# Mutations in a minibinder against a Capsicum DUF674 protein

A leucine in a short turn between two helices, with a proline beside it, marked the site studied on the DUF674 domain-containing protein from Capsicum. A minibinder of 63 residues, with two helices, was modelled against this surface. All structures and binding effects described here were predicted by computation, and none should be taken as an experimental result.

Target sequence: MTTTSDTKLSMKLLIDTNAGKLLFAEAEKDCVDFLFQILSLPAGTVMRLLKEKGMCGSLPNLYESVENLKDTYIQSNQCKDILLKPKKLMYVAPPVASGSAVPATKGFVKDVVTYMVTDDLAVKPMSTISCVALLNKFNVKDVGVLEELVVSFGMEEALELLKASLESKSVLTSVFRSHIKVEK

Starting binder sequence: QYYSFAEMIKPELREIFLKLLERLLKMVDEDEDDDDDDEEAEEVREEIEEMLRELREYMAEQQ

Predicted starting complex, target first:
Amino acid sequence: MTTTSDTKLSMKLLIDTNAGKLLFAEAEKDCVDFLFQILSLPAGTVMRLLKEKGMCGSLPNLYESVENLKDTYIQSNQCKDILLKPKKLMYVAPPVASGSAVPATKGFVKDVVTYMVTDDLAVKPMSTISCVALLNKFNVKDVGVLEELVVSFGMEEALELLKASLESKSVLTSVFRSHIKVEK
Amino acid sequence: QYYSFAEMIKPELREIFLKLLERLLKMVDEDEDDDDDDEEAEEVREEIEEMLRELREYMAEQQ
């Protein structure tokens, strides 16, 4: 029995089928909350360790996305503090979480907003201008070769995303390679 | 105290984050080059193991 309904996370990928490349993904609140929750892991410390071994990951982009997201898209100031602070060193004097802010059921970002997620995990609110800028960056000449693909994001995808986020700038491509592949 | 970590994770995602923590621990173990950087690696290993213990305990209480 394959139960694919337990998390219900999904994204909509935009793929250039001529080049076989992922351009970016559309994501809603629940998927962005999941991505930001990854920052609550000590992945930043692990990434720093791996960076000395010559690896270059995408977690800094995810971290910067939290820093740069306007407060109007964030549930509360405590959400940013939780995501951006090193957990271990800040226990002695919790500076902002004075015991009243536990955002577990609300998540981190506002609902009804669509977010753009790039292959290297930069997250920002979707806009027509940013979409056009990405199409120009990827030198897309013919929009007729672009395809939208809805993908599910469960356990296997989460594990590959973590690994790829520590190792490369092609995270969504790595996670969804089997969905992007057009060569047969 | 990583008490808020487990509470922040939606129930349907807890098994995923348990596996993510286990994967991080494995990556730290595989990065053992035995130089002076091992002190930071040991500290993060201990942090991951503590988070795993807290999450497992939190999940067990739901049974």

Each candidate carried mutations in the binder and was compared with the parent sequence, the best design up to that point.

## 1. L13Y/D37N/V44L/E47F

With L13Y/D37N/V44L/E47F, computed binding went down sharply, and the starting design remained the parent sequence. Binder Val44 and Glu47 had rested against target Pro42, while Leu13 grazed target Phe34 and Asp37 had no stable partner. The candidate could not be placed reliably. Larger side chains may have crowded the target's proline, but no single mutation could be blamed.

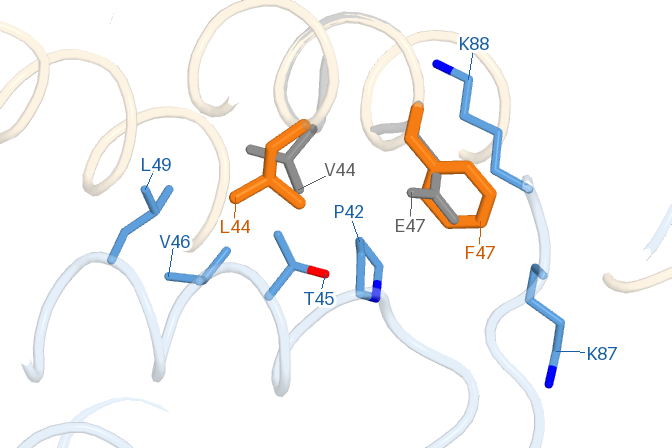
V44L and E47F overlaid on the earlier pose near target Pro42 and Thr45, with old side chains gray, new ones orange and target residues blue. The close-ups each come from a single predicted structure, whose polar contacts are dashed; only those that persist from model to model count as bonds in the text.

## 2. Q1N

Q1N came out ahead in the prediction and became the parent sequence. The binder's terminal glutamine had made no lasting contact, and the shorter asparagine only brushed target Ser100. Elsewhere, binder Leu13 replaced Ile16 against target Phe34, and binder Val44 reached target Leu49. These small shifts did not clearly explain the gain.

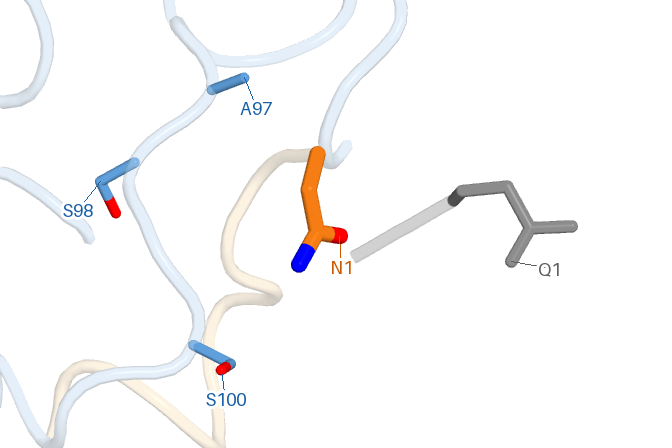
Q1N near target Ala97, Ser98 and Ser100, with the old binder overlaid on the new pose.

## 3. F5V/K10P

The predicted effect of F5V/K10P was strongly negative, and the pair was discarded. In the binder's opening loop, Phe5 had covered target Ser40 and Leu41, and Lys10 had formed a salt bridge with target Asp33. Valine offers less hydrophobic surface, while proline removes the charge and restricts the backbone. Either could have contributed to the lack of a dependable pose.

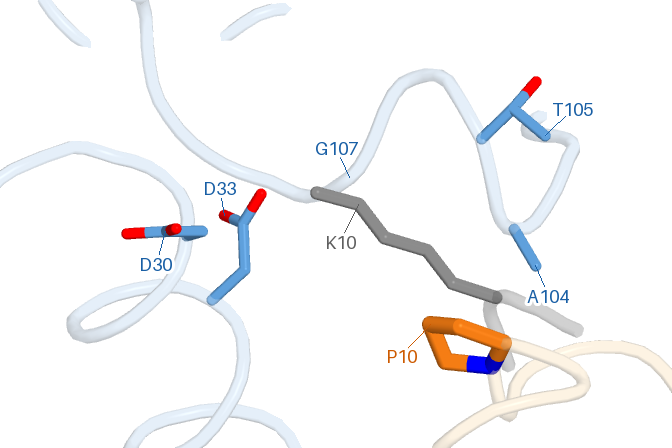
K10P beside target Asp30 and Asp33.

## 4. K19W

K19W was predicted to bind far more weakly and was not kept. On the binder's first helix, Lys19 had lain against target Met155. Tryptophan held that contact and added target Glu156 and Leu159, but binder Leu24 lost target Leu162, and binder Lys10 came near the like charge of target Lys29. The rigid ring may have displaced the helix, at a cost greater than its local gains.

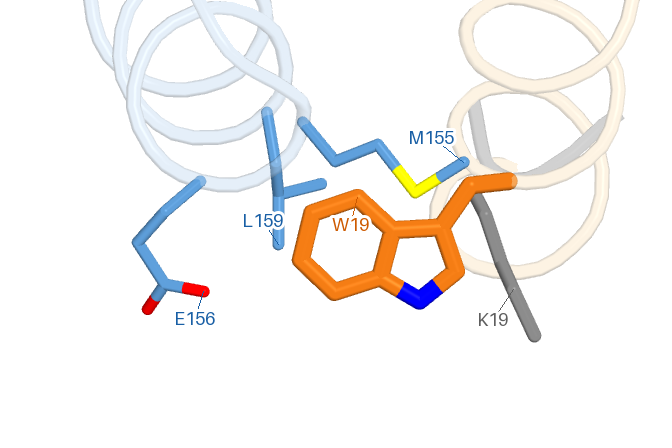
K19W beside target Met155, Glu156 and Leu159.

## 5. N1Q/K10P

N1Q/K10P fell far behind in the prediction, leaving the parent sequence unchanged. Binder Asn1 had only skimmed target Ser100, whereas binder Lys10 had paired with target Asp33. Again no reliable complex emerged. Because N1Q merely restored the starting residue, the comparison implicated proline, which may have distorted the approach to the first helix as well as removing the salt bridge.

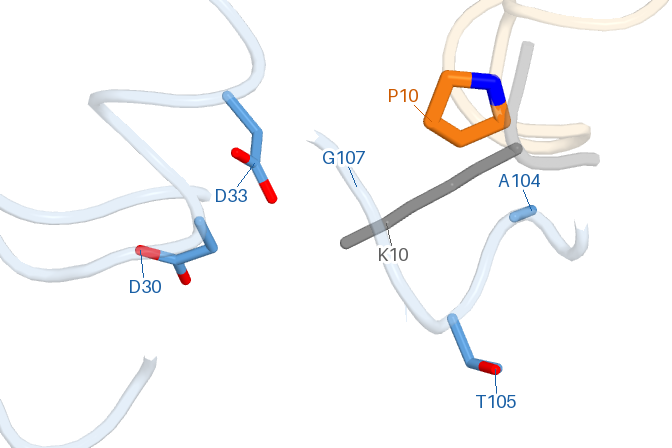
K10P near target Asp30, Asp33 and Ala104.

## 6. E12L/L24E/I48M/E50K

Computed binding dropped steeply with E12L/L24E/I48M/E50K, and the candidate was set aside without a trustworthy pose. Binder Leu24 had occupied a hydrophobic patch formed by target Leu41, Pro42, Ala43, Val46 and Leu162. Binder Ile48 had met target Pro42, while Glu12 and Glu50 contributed little contact. Burying a carboxylate is costly, so L24E was the likeliest cause, although it was not tested alone.

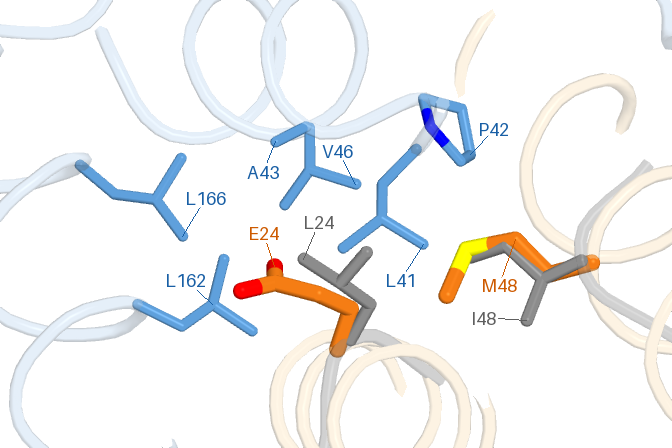
L24E and I48M overlaid on the earlier pose, near target Leu41, Pro42, Val46 and Leu162.

## 7. Y3L/V28A/E40A/E54D

Y3L/V28A/E40A/E54D was predicted to diminish binding greatly and was rejected. Binder Tyr3 had lain along the target loop around Ser100 and Pro103, Val28 had touched target Val46, and Glu40 had formed a salt bridge with target Arg48. Binder Glu54 had no regular partner. Trimming several contacting side chains together may explain why the candidate's placement was uncertain.

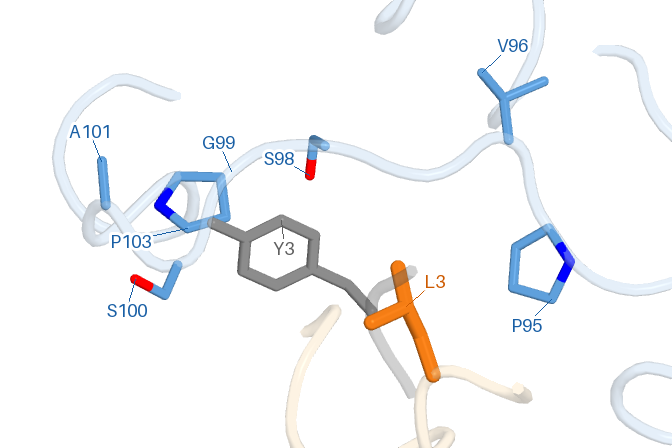
Y3L overlaid on the earlier pose, beside target Gly99, Ser100, Ala101 and Pro103.

## 8. L13W/L20M

L13W/L20M was predicted to bind more tightly, and both mutations were carried forward. Binder Leu13 had contacted target Phe34, and tryptophan extended this to target Leu9 and Asp33. Binder Met20 kept the leucine's contacts with target Leu41, Ala158 and Leu162, gave up Leu159, and gained Phe34 and Ile38.

A broad ring and a flexible nonpolar chain plausibly enclosed target Phe34 better, though their contributions could not be separated. The gain came despite the loss of the bridge from binder Lys10 to target Asp33, suggesting that the earlier proline had done harm partly through the backbone.

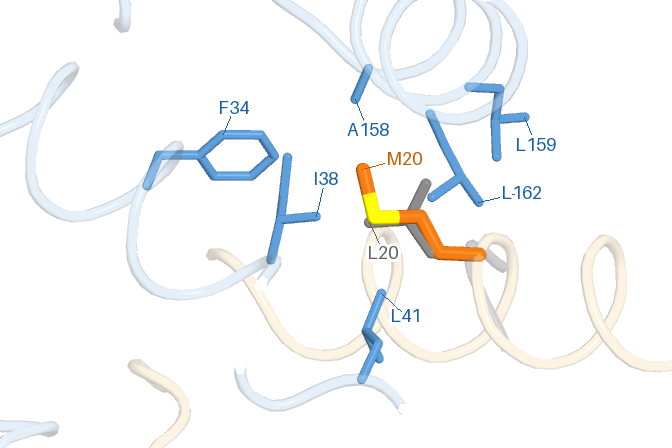
L20M among target Phe34, Ile38, Leu41 and Leu162.

## 9. D31L

D31L left computed binding essentially unchanged and was not adopted. Binder Asp31, late in the first helix, had sat near the like charge of target Glu52. Leucine removed that pairing and met target Leu49, Leu50 and Lys53. The chemistry looked more suitable, but losses elsewhere, including binder Ala41 against target Leu49, may have offset it.

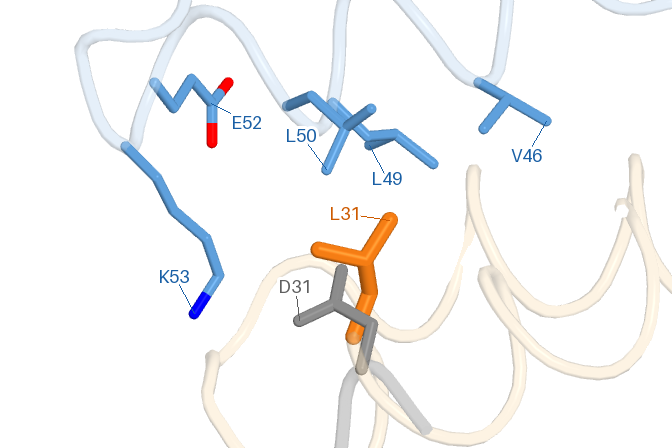
D31L near target Leu49, Leu50, Glu52 and Lys53.

## 10. F5L/L24F

The predicted effect of F5L/L24F was negative, so the parent sequence stood. Binder Leu5 lost the phenylalanine's contact with target Leu41 and only grazed target Ser40 and Met90. Binder Phe24 kept the leucine's partners and added target Pro42, while binder Val44 lost that proline. Either a gap at position 5 or crowding at position 24 could have accounted for the decline.

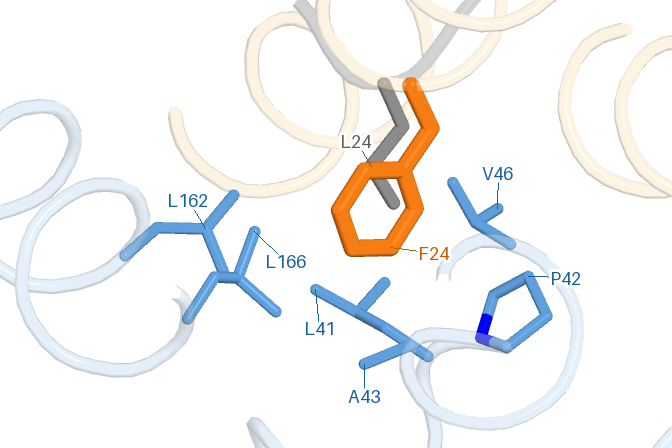
L24F among target Leu41, Pro42, Val46 and Leu162.

## 11. Y2W/Y3H/E40Q/E47Y

Y2W/Y3H/E40Q/E47Y came out level in the prediction and was not retained. The binder's Trp2 and His3 lost the tyrosines' contacts with target Tyr91, and its Gln40 lost the salt bridge to target Arg48. Binder Tyr47 stayed against target Pro42 and added Met90. The lost contacts therefore seemed dispensable, unless the new ones compensated for them.

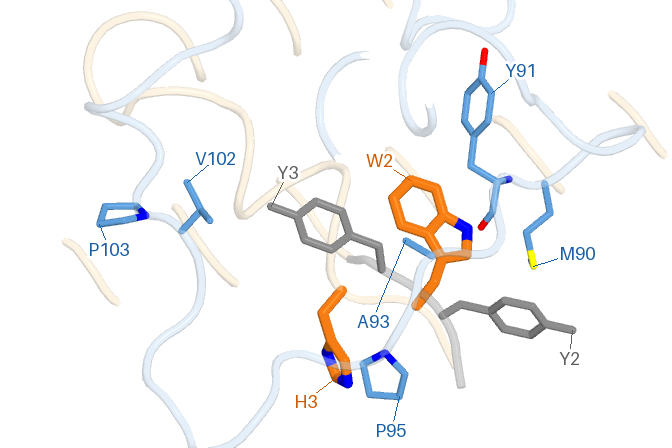
Y2W and Y3H near target Tyr91, Ala93, Pro95 and Pro103.

## 12. E50I

E50I had a neutral predicted effect, and the parent sequence was kept. Neither glutamate nor isoleucine at this position on the binder's second helix engaged the target consistently. The added hydrophobic surface apparently had nothing to cover.

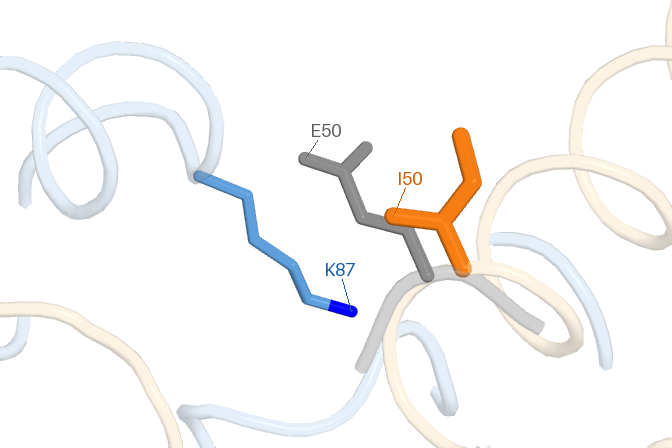
E50I near target Lys87.

## 13. Y2L

Y2L was predicted to bind about as tightly as the parent sequence and was not taken up. Binder Leu2 leaned on target Tyr91 as the tyrosine had, suggesting that an aromatic ring was unnecessary there. The salt bridge from binder Glu43 to target Lys88 disappeared without evident cost.

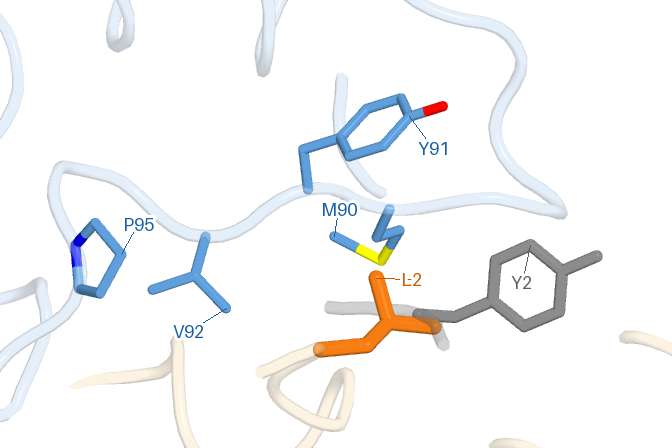
Y2L beside target Met90, Tyr91 and Val92.

## 14. E7D/D31L/D38N/E54A

E7D/D31L/D38N/E54A was predicted to boost binding and became the parent sequence. Binder Leu31 again exchanged an unfavorable neighbor, target Glu52, for contact with target Leu49 and Leu50. Binder Asn38 newly brushed target Leu49, Asp7 stayed in light contact with target Val102 and Ala104, and Ala54 remained without a partner. Since D31L alone had been neutral, the gain appeared to need at least one of the other mutations. Lowering the charge of this very acidic binder may have helped.

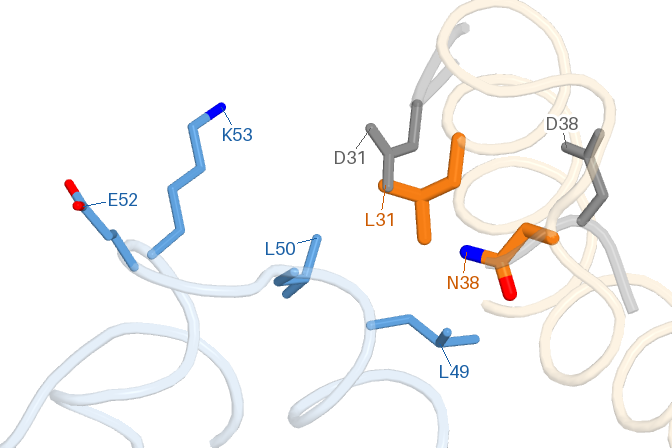
D31L and D38N near target Leu49, Leu50, Glu52 and Lys53.

## 15. F17L

Computed binding went down with F17L, which was discarded. Binder Phe17 had spanned target Phe34, Gln37, Ile38 and Leu41, whereas leucine reached only Gln37 and Leu41. The smaller side chain probably left this hydrophobic hollow underfilled.

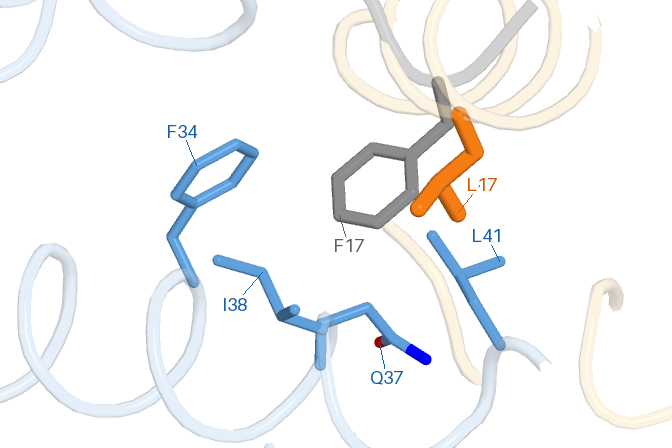
F17L among target Phe34, Gln37, Ile38 and Leu41.

## The best design and the preferences of the site

Candidate 14 was the best overall. It carried Q1N/E7D/L13W/L20M/D31L/D38N/E54A, had a confidently modelled interface, and was predicted to bind far more tightly than the starting design.

Final binder sequence: NYYSFADMIKPEWREIFLKMLERLLKMVDELEDDDDDNEEAEEVREEIEEMLRALREYMAEQQ

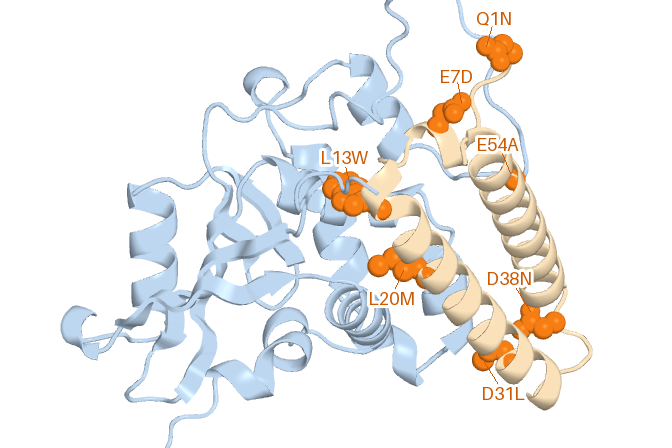
The final complex, with the target pale blue, the binder pale orange and side chains that differ from the start as orange spheres.

The predictions favored a continuous hydrophobic face over target Phe34, Ile38, Leu41 and Leu162. On the binder, this meant an aromatic ring at position 17, the pairing of Trp13 with Met20, and retention of Phe5 and Leu24. The binder's Val44, Ile48 and Met51 supplied nonpolar cover for target Pro42. Leucine at binder position 31 suited target Leu49 and Leu50, though it was favored only in combination, while positions 2 and 50 tolerated the changes tried.

The predictions disfavored proline at binder position 10, tryptophan at 19 and the smaller leucine at 17. Less certainly, because other mutations accompanied them, they argued against a charge at 24 or a smaller side chain at 5.